User: A glutamate on a β-strand, beside a helical patch, marks this site on bacterial 6-carboxy-5,6,7,8-tetrahydropterin synthase.

The target sequence is: MFSLQTETSFDAAHFLPDHPGLCRNLHGHRWRVVLEIAGADLQTAGAARGMLCDFAEVKAALKRITEKIDHKLLYEAASLAPETLAALQNEGFTLFELPFRPTAEELARWFYRAMSEAGFAPARVWVYETPENCAAYWE

The starting nanobody is: QLQLVESGGGLVQAGGSLRLSCTASGSAKYMGWFRQGPGKEREFVASIYVATGKTYYVDSVKGRFTISRDNAKNTLYLQMNSLKSEDTAVYYCAAGTLDDGILKLHWGKGTRVTVSS

Predicted starting complex, target first:
């Protein structure tokens, strides 16, 4: 078995609706996403000969996904009043709605499934909310 | 593009009633009414989440205004009772949609409401 690992980062704000602690408040992180791809077979011809995947292609796909949420406010559907959403948008902020509470765990699953839908074979995704705190998802 | 067309504005005496309508060309996550009085900034009036029917009102209209929606016609209503001169404004219909996760806010052209004494 072979595996590749690559990573990228993005900046996003979020909050955890109904959380009893400080994470209920709007705050931001520089998130780090680490992706593992695994497989048994290396390519036998062409520019990717001897590789499981081309790192450039994997990283480009991962970056396209992080760009969707980079520099945005991530919020759970129905967690803000419409008047609040309108006020934030009137100030020029970009809001990205998620169907789940935007935790590191849910984001790890989201990235895993987005990479799978993009045609890659993710083995595991890690999402670091801080340099010390990480959640992972695999199937 | 989501299109929002308001109607029902007009001149009414204080204490009177008016009903505003807003027809949307497509689906929205939420819809609402905002207003802009002379020399003032646009302010929130009322809103409704389409899926749940949950409503929100600014305090100054509670008990006097009722927001509702006809799902079959994709039409939002604002029933305005006990109108006061401070309710004089251009009323704008608003709707929120998602474009690949990103919230987009759409506005109608507005309908004028004038409350005379």
């Amino acid at each position: 078995m072979f595996s590749l690992q690559t990573e990228t980062s993005f900046d996003a704000a979020h909050f955890l609706p109904d959380h009893p602690g400080l994470c209920r408040n709007l705050h931001g992180h520089r998130w780090r996403v680490v992706l593992e791809i695994a497989g048994a077979d290396l390519q036998t011809a062409g520019a990717a000969r001897g590789m499981l995947c081309d790192f450039a292609e994997v990283k480009a796909a991962l970056k396209r996904i992080t760009e969707k949420i980079d520099h945005k406010l991530l919020y759970e559907a129905a967690s803000l009043a419409p008047e609040t959403l309108a006020a934030l948008q009137n100030e020029g902020f970009t809001l990205f709605e998620l169907p789940f509470r935007p935790t590191a765990e849910e984001l790890a699953r989201w990235f895993y499934r987005a990479m799978s839908e993009a045609g890659f074979a993710p083995a595991r995704v890690w999402v670091y909310e801080t340099p010390e705190n990480c959640a992972a998802y695999w199937e | 593009q989501l299109q929002l067309v308001e109607s029902g504005g007009g001149l009414v005496q204080a204490g009177g009633s008016l009903r505003l309508s807003c027809t949307a060309s497509g689906s929205a996550k939420y819809m609402g009414w905002f207003r802009q009085g002379p020399g003032k900034e646009r302010e929130f009036v009322a809103s409704i989440y389409v899926a749940t029917g949950k409503t929100y009102y600014v305090d100054s209209v509670k008990g006097r205004f009722t927001i509702s929606r006809d799902n079959a016609k994709n039409t939002l209503y604002l029933q305005m009772n006990s109108l006061k001169s401070e309710d004089t404004a251009v009323y704008y219909c608003a709707a929120g949609t998602l474009d690949d996760g990103i919230l987009k806010l759409h506005w109608g052209k507005g309908t004028r409401v004038t409350v005379s004494s």

How do they meet?

Model: That glutamate, target Glu97, forms a salt bridge with binder Lys29. The binder's CDR3 loop pairs with the strand, backbone to backbone, while its aromatic residues cover the helix around target Pro82. Numbering is sequential along each chain, not an antibody scheme. All structures and outcomes here are computed, not measured.

User: True or false: Gly101Asn + Lys104Asn strengthens binding.

Model: False; predicted binding is essentially unchanged. In CDR3, Asn101 keeps the backbone pairing with target Glu97, adds a hydrogen bond to that backbone and touches Phe96. However, binder Asp100 loses its salt bridge to target Lys68, possibly cancelling the gain. Either residue at 104 only grazes target Gln89. The start remains the working design.

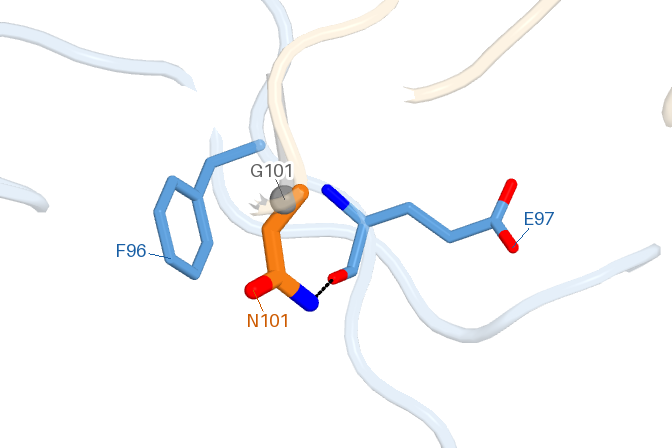
Gly101Asn beside target Phe96 and Glu97, with the old side chain gray, the new one orange and target residues blue. Each close-up shows one of several predicted models, with close polar atoms joined by dashes; the text goes by what most predictions agree on, which may be fewer bonds.

User: Is Lys29Tyr + Tyr49Arg an upgrade?

Model: No, it's a large predicted downgrade. Lys29 in CDR1 supplies the charge opposite target Glu97, while Tyr49 in CDR2 rests on target Ala78 and Pro82 and hydrogen-bonds to the Leu80 backbone. The mutant has no reliable placement, so its contacts are unknown, and either substitution could be responsible.

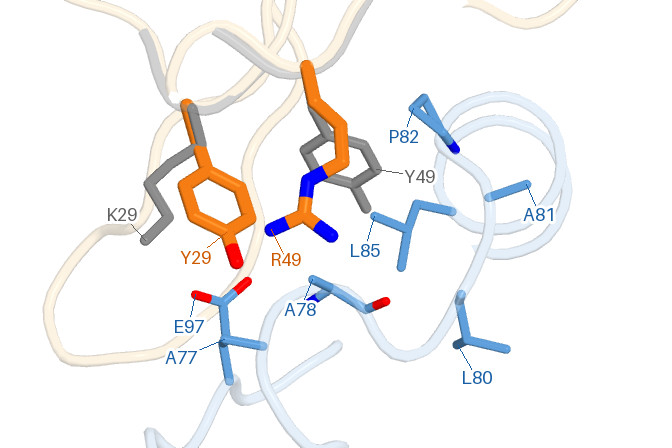
Lys29Tyr + Tyr49Arg overlaid on the earlier pose, near target Ala78, Pro82 and Glu97.

User: Would Ser47Arg hurt how the binder sticks?

Model: Yes, it's predicted to hurt badly. Ser47, just before CDR2, sits against target Pro82. No convincing pose emerges with arginine, suggesting too little room for a long, charged side chain.

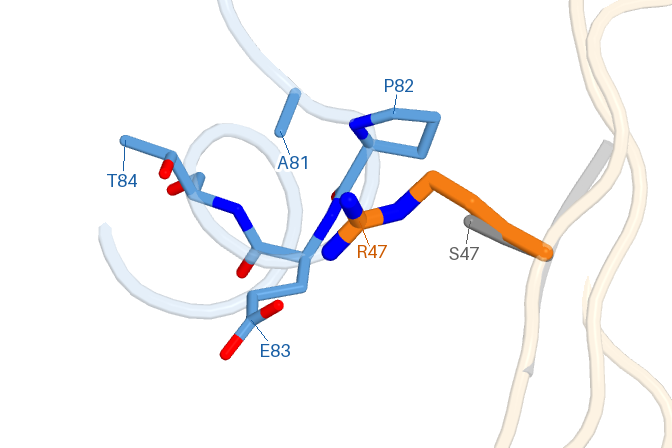
Ser47Arg overlaid on the earlier pose, near target Pro82 and Glu83.

User: What happens to affinity with Gly101Leu + Leu103Ile?

Model: Predicted affinity falls sharply. Binder Gly101 and Leu103 pair with the backbones of target Glu97 and Leu95, and the leucine side chain nestles against Leu85 and Leu95. The mutant's placement is uncertain; bulk at 101 or branching near the backbone at 103 might disturb the pairing.

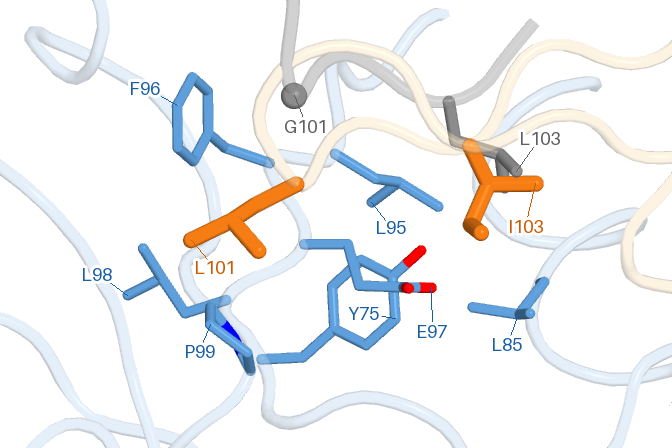
Gly101Leu + Leu103Ile overlaid on the earlier pose, near target Leu85, Leu95 and Glu97.

User: How does Gly101Arg + Leu103Ile look?

Model: Poor; modelled binding deteriorates greatly, again without a dependable pose along the strand. The shared isoleucine is a natural suspect, but neither mutant separates it from the loss of glycine.

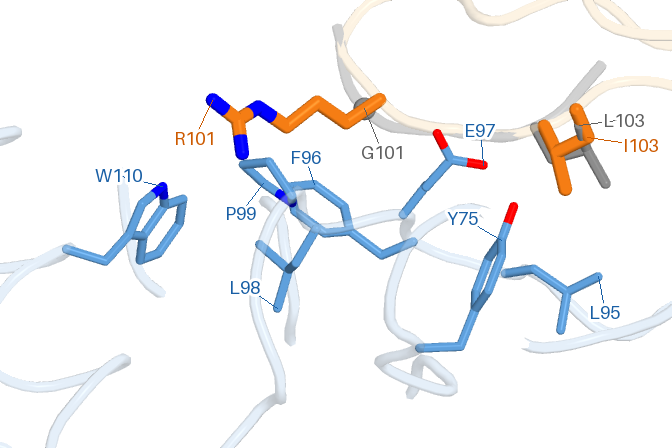
Gly101Arg + Leu103Ile with target Leu95, Phe96 and Glu97.

User: True or false: Leu105Ile strengthens binding.

Model: True, predicted binding improves. Late in CDR3, both residues lean on target Ala86 and Gln89 and hydrogen-bond to Gln89 through their backbone. Isoleucine may fit the helix better, though the unchanged contacts don't explain the gain. Leu105Ile enters the working design.

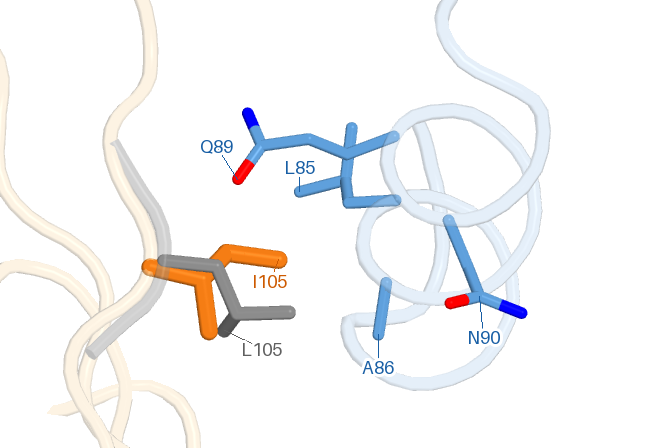
Leu105Ile with target Ala86 and Gln89.

User: Is Tyr30Leu an upgrade over that design?

Model: No, it's a predicted downgrade. Tyr30 in CDR1 spans target Pro82 and Leu85, whereas leucine reaches only Pro82. A broad ring probably covers this nonpolar patch better.

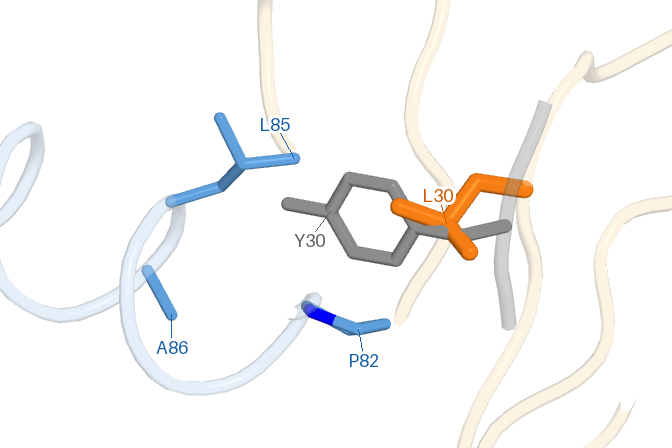
Tyr30Leu with target Pro82 and Leu85.

User: Would Leu98Arg in the binder hurt?

Model: Yes, it's expected to hurt considerably. Leucine lies against target Glu97; arginine keeps that contact and adds a hydrogen bond to its backbone, but forms no salt bridge despite the opposite charges. These contacts leave the loss unexplained.

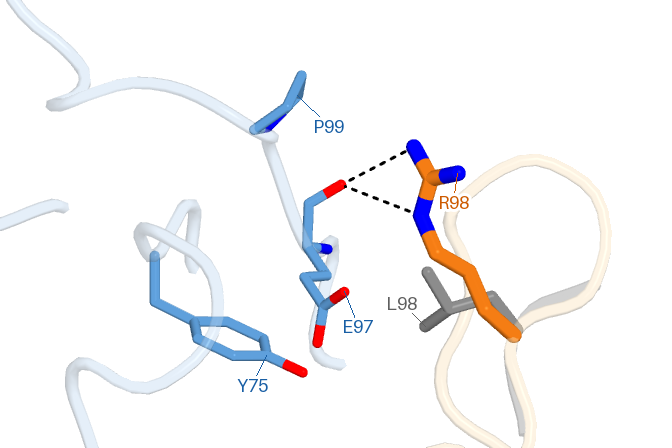
Binder Leu98Arg with target Tyr75, Glu97 and Pro99.

User: What happens to affinity with Ile102Phe?

Model: Computed affinity drops steeply. Binder Ile102 fits against target Lys72, Thr94 and Phe96 on the sheet. The mutant cannot be placed with confidence, perhaps because the rigid ring is too large for that space.

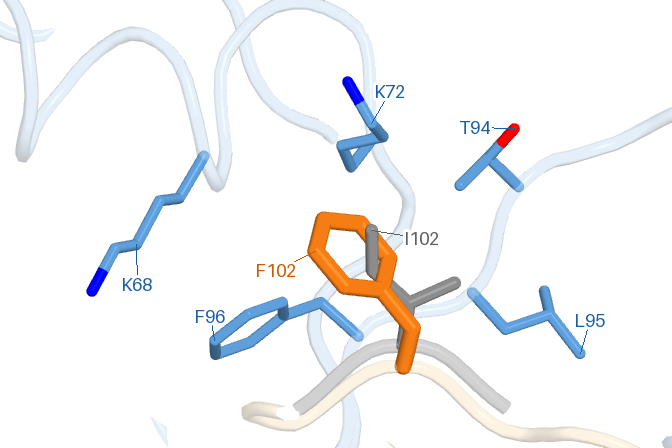
Ile102Phe with target Lys72, Thr94 and Phe96.

User: How does Lys29Arg + Tyr49Ala look?

Model: Poor; predicted binding weakens. Arginine preserves the salt bridge to target Glu97, and binder Tyr30 gains a hydrogen bond to that glutamate. Alanine, however, gives up tyrosine's contacts with target Ala78, Leu80 and Pro82. The missing ring is the likelier cause, though it isn't tested alone.

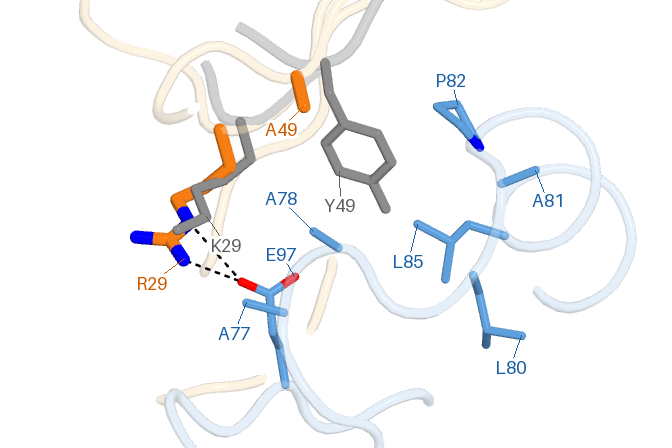
Lys29Arg + Tyr49Ala with target Ala78, Leu80, Pro82 and Glu97.

User: True or false: Ser47Gly strengthens binding.

Model: True, modelled binding improves, although glycine only brushes target Pro82, where serine rests against it. Binder Tyr30 leaves Pro82, settles against target Glu97 and hydrogen-bonds to it and to the Ala78 backbone. Binder Tyr49 loses its Pro82 and Leu80 contacts. Removing the side chain may let these rings settle more comfortably. Ser47Gly joins the working design.

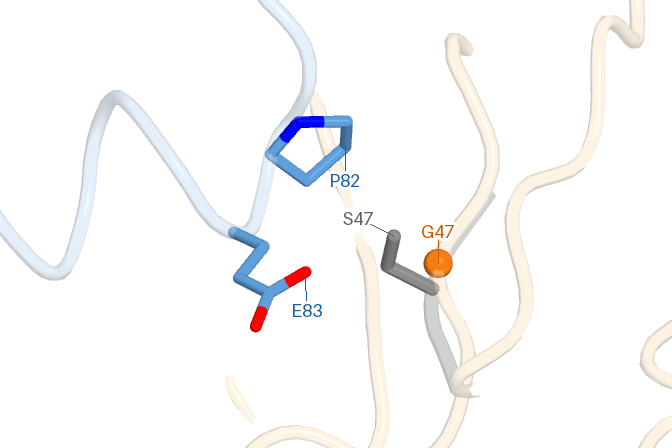
Ser47Gly with target Pro82 and Glu83.

User: Is Leu103Lys an upgrade?

Model: No, it's a severe predicted downgrade, with no trustworthy pose. The binder's leucine lies against target Leu85 and Leu95, and burying a charge among those nonpolar side chains is probably costly.

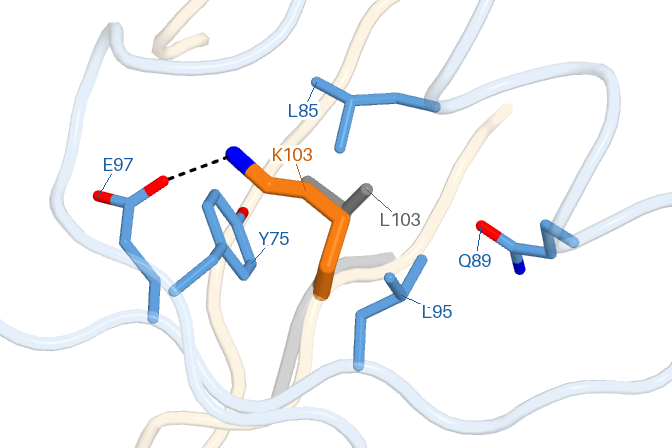
Leu103Lys with target Leu85, Gln89 and Leu95.

User: Would Leu103Tyr hurt?

Model: No, the prediction shows no real effect. Tyrosine keeps leucine's backbone hydrogen bonds and its contacts with target Leu85 and Leu95, and also leans on Gln89. There seems to be room for an uncharged ring, but the working design keeps leucine.

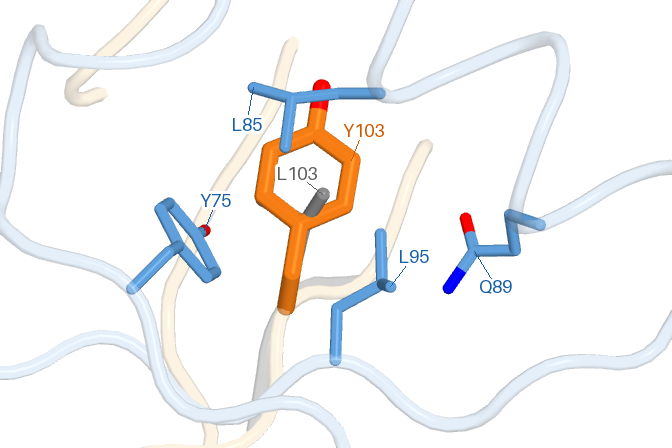
Leu103Tyr with target Leu85, Gln89 and Leu95.

User: What happens to affinity with Gly101Tyr + Leu103Glu?

Model: Predicted affinity falls a long way. The backbone pairing survives and Tyr101 reaches target Phe96, but Glu103 trades contact with target Leu85 for Gln89. Binder Tyr30 and Tyr49 revert to their starting contacts. Charge on the nonpolar patch is a plausible cause, as with lysine, although Tyr101 may contribute.

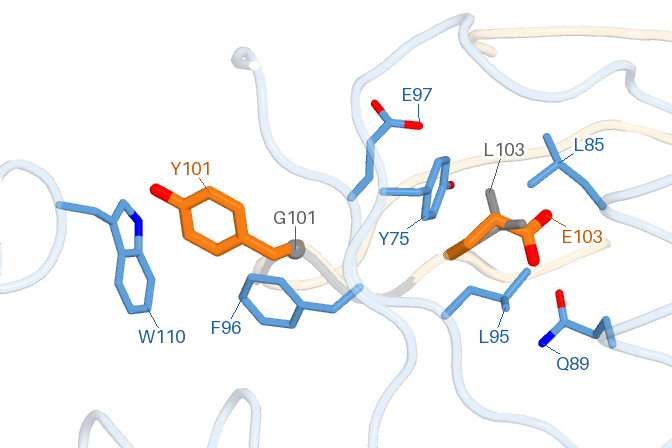
Gly101Tyr + Leu103Glu with target Leu85, Leu95 and Phe96.

User: How does Gly101Asn look alone?

Model: Unremarkable, with computed binding about the same. Asparagine again adds contact with target Phe96 and a hydrogen bond to the Glu97 backbone, while binder Asp100 loses its bridge to target Lys68. The trade appears even, and glycine stays.

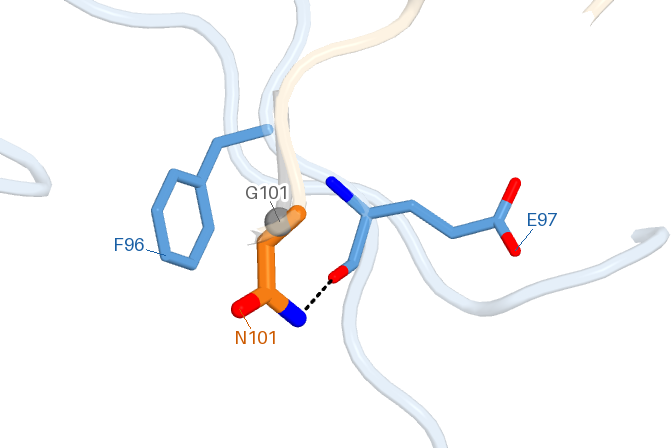
Gly101Asn with target Phe96 and Glu97.

User: True or false: Lys104Asn alone strengthens binding.

Model: False; predicted binding hardly moves. Both side chains merely skim target Gln89, so this CDR3 position probably contributes little. Lysine stays.

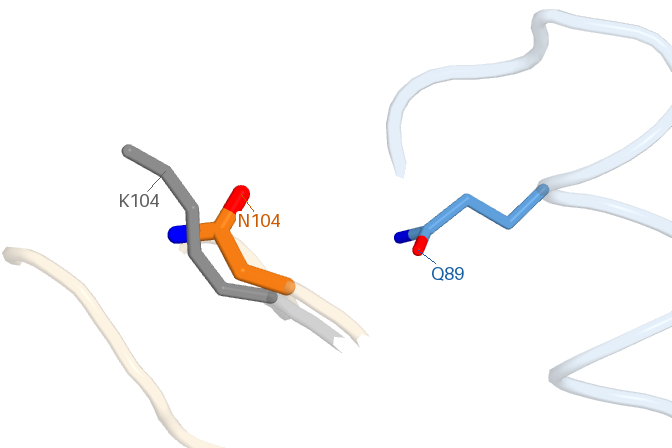
Lys104Asn with target Gln89.

User: Is Tyr30Phe + Ile102Val an upgrade over the working design?

Model: Yes, it's a predicted upgrade. Lacking the hydroxyl, Phe30 gives up hydrogen bonds to target Ala78 and Glu97 and lies across Pro82 and Leu85. Binder Tyr49 regains its Pro82 contact and Leu80 hydrogen bond. The smaller Val102 keeps target Thr94 and Phe96 but no longer reaches Lys72. Better nonpolar fit may explain the gain, though neither substitution can be credited alone. Both are kept.

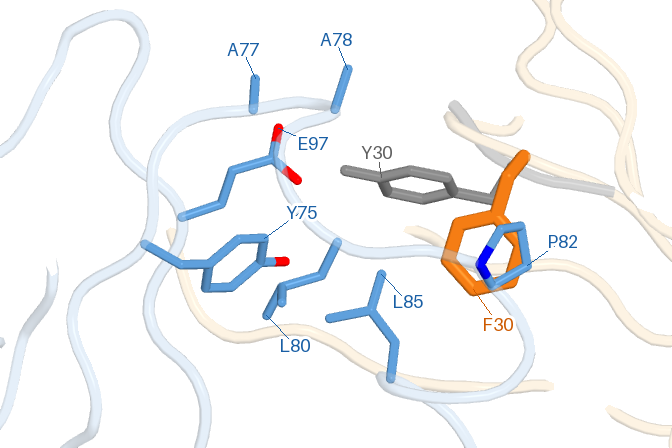
Tyr30Phe with target Ala78, Pro82, Leu85 and Glu97.

User: Which design ranks best overall?

Model: The one carrying Tyr30Phe + Ser47Gly + Ile102Val + Leu105Ile. It is predicted to bind far better than the start, with a confidently modelled interface.

Its sequence is: QLQLVESGGGLVQAGGSLRLSCTASGSAKFMGWFRQGPGKEREFVAGIYVATGKTYYVDSVKGRFTISRDNAKNTLYLQMNSLKSEDTAVYYCAAGTLDDGVLKIHWGKGTRVTVSS

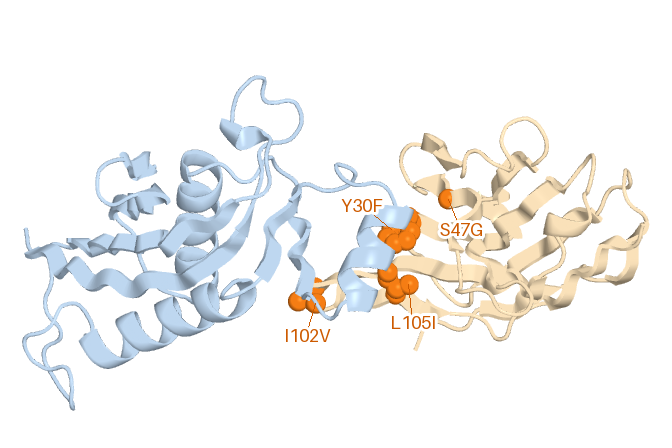
The whole final complex, with the target pale blue, the binder pale orange and side chains that differ from the start as orange spheres.

User: What does this target want from a binder?

Model: Along the strand, the predictions favor backbone pairing through binder positions 101 and 103, with glycine or asparagine at 101, a compact aliphatic residue at 102, and leucine or tyrosine at 103. Binder Lys29 and Leu98 meet target Glu97, and binder Asp100 pairs with target Lys68.

Around the helix, they favor aromatic rings at binder positions 30 and 49, glycine at 47 and isoleucine at 105, supported by the untested Phe34, Phe44 and Tyr56. They disfavor arginine at 47 or 98, phenylalanine at 102, charge at 103, and Ile103 combined with a bulky residue at 101.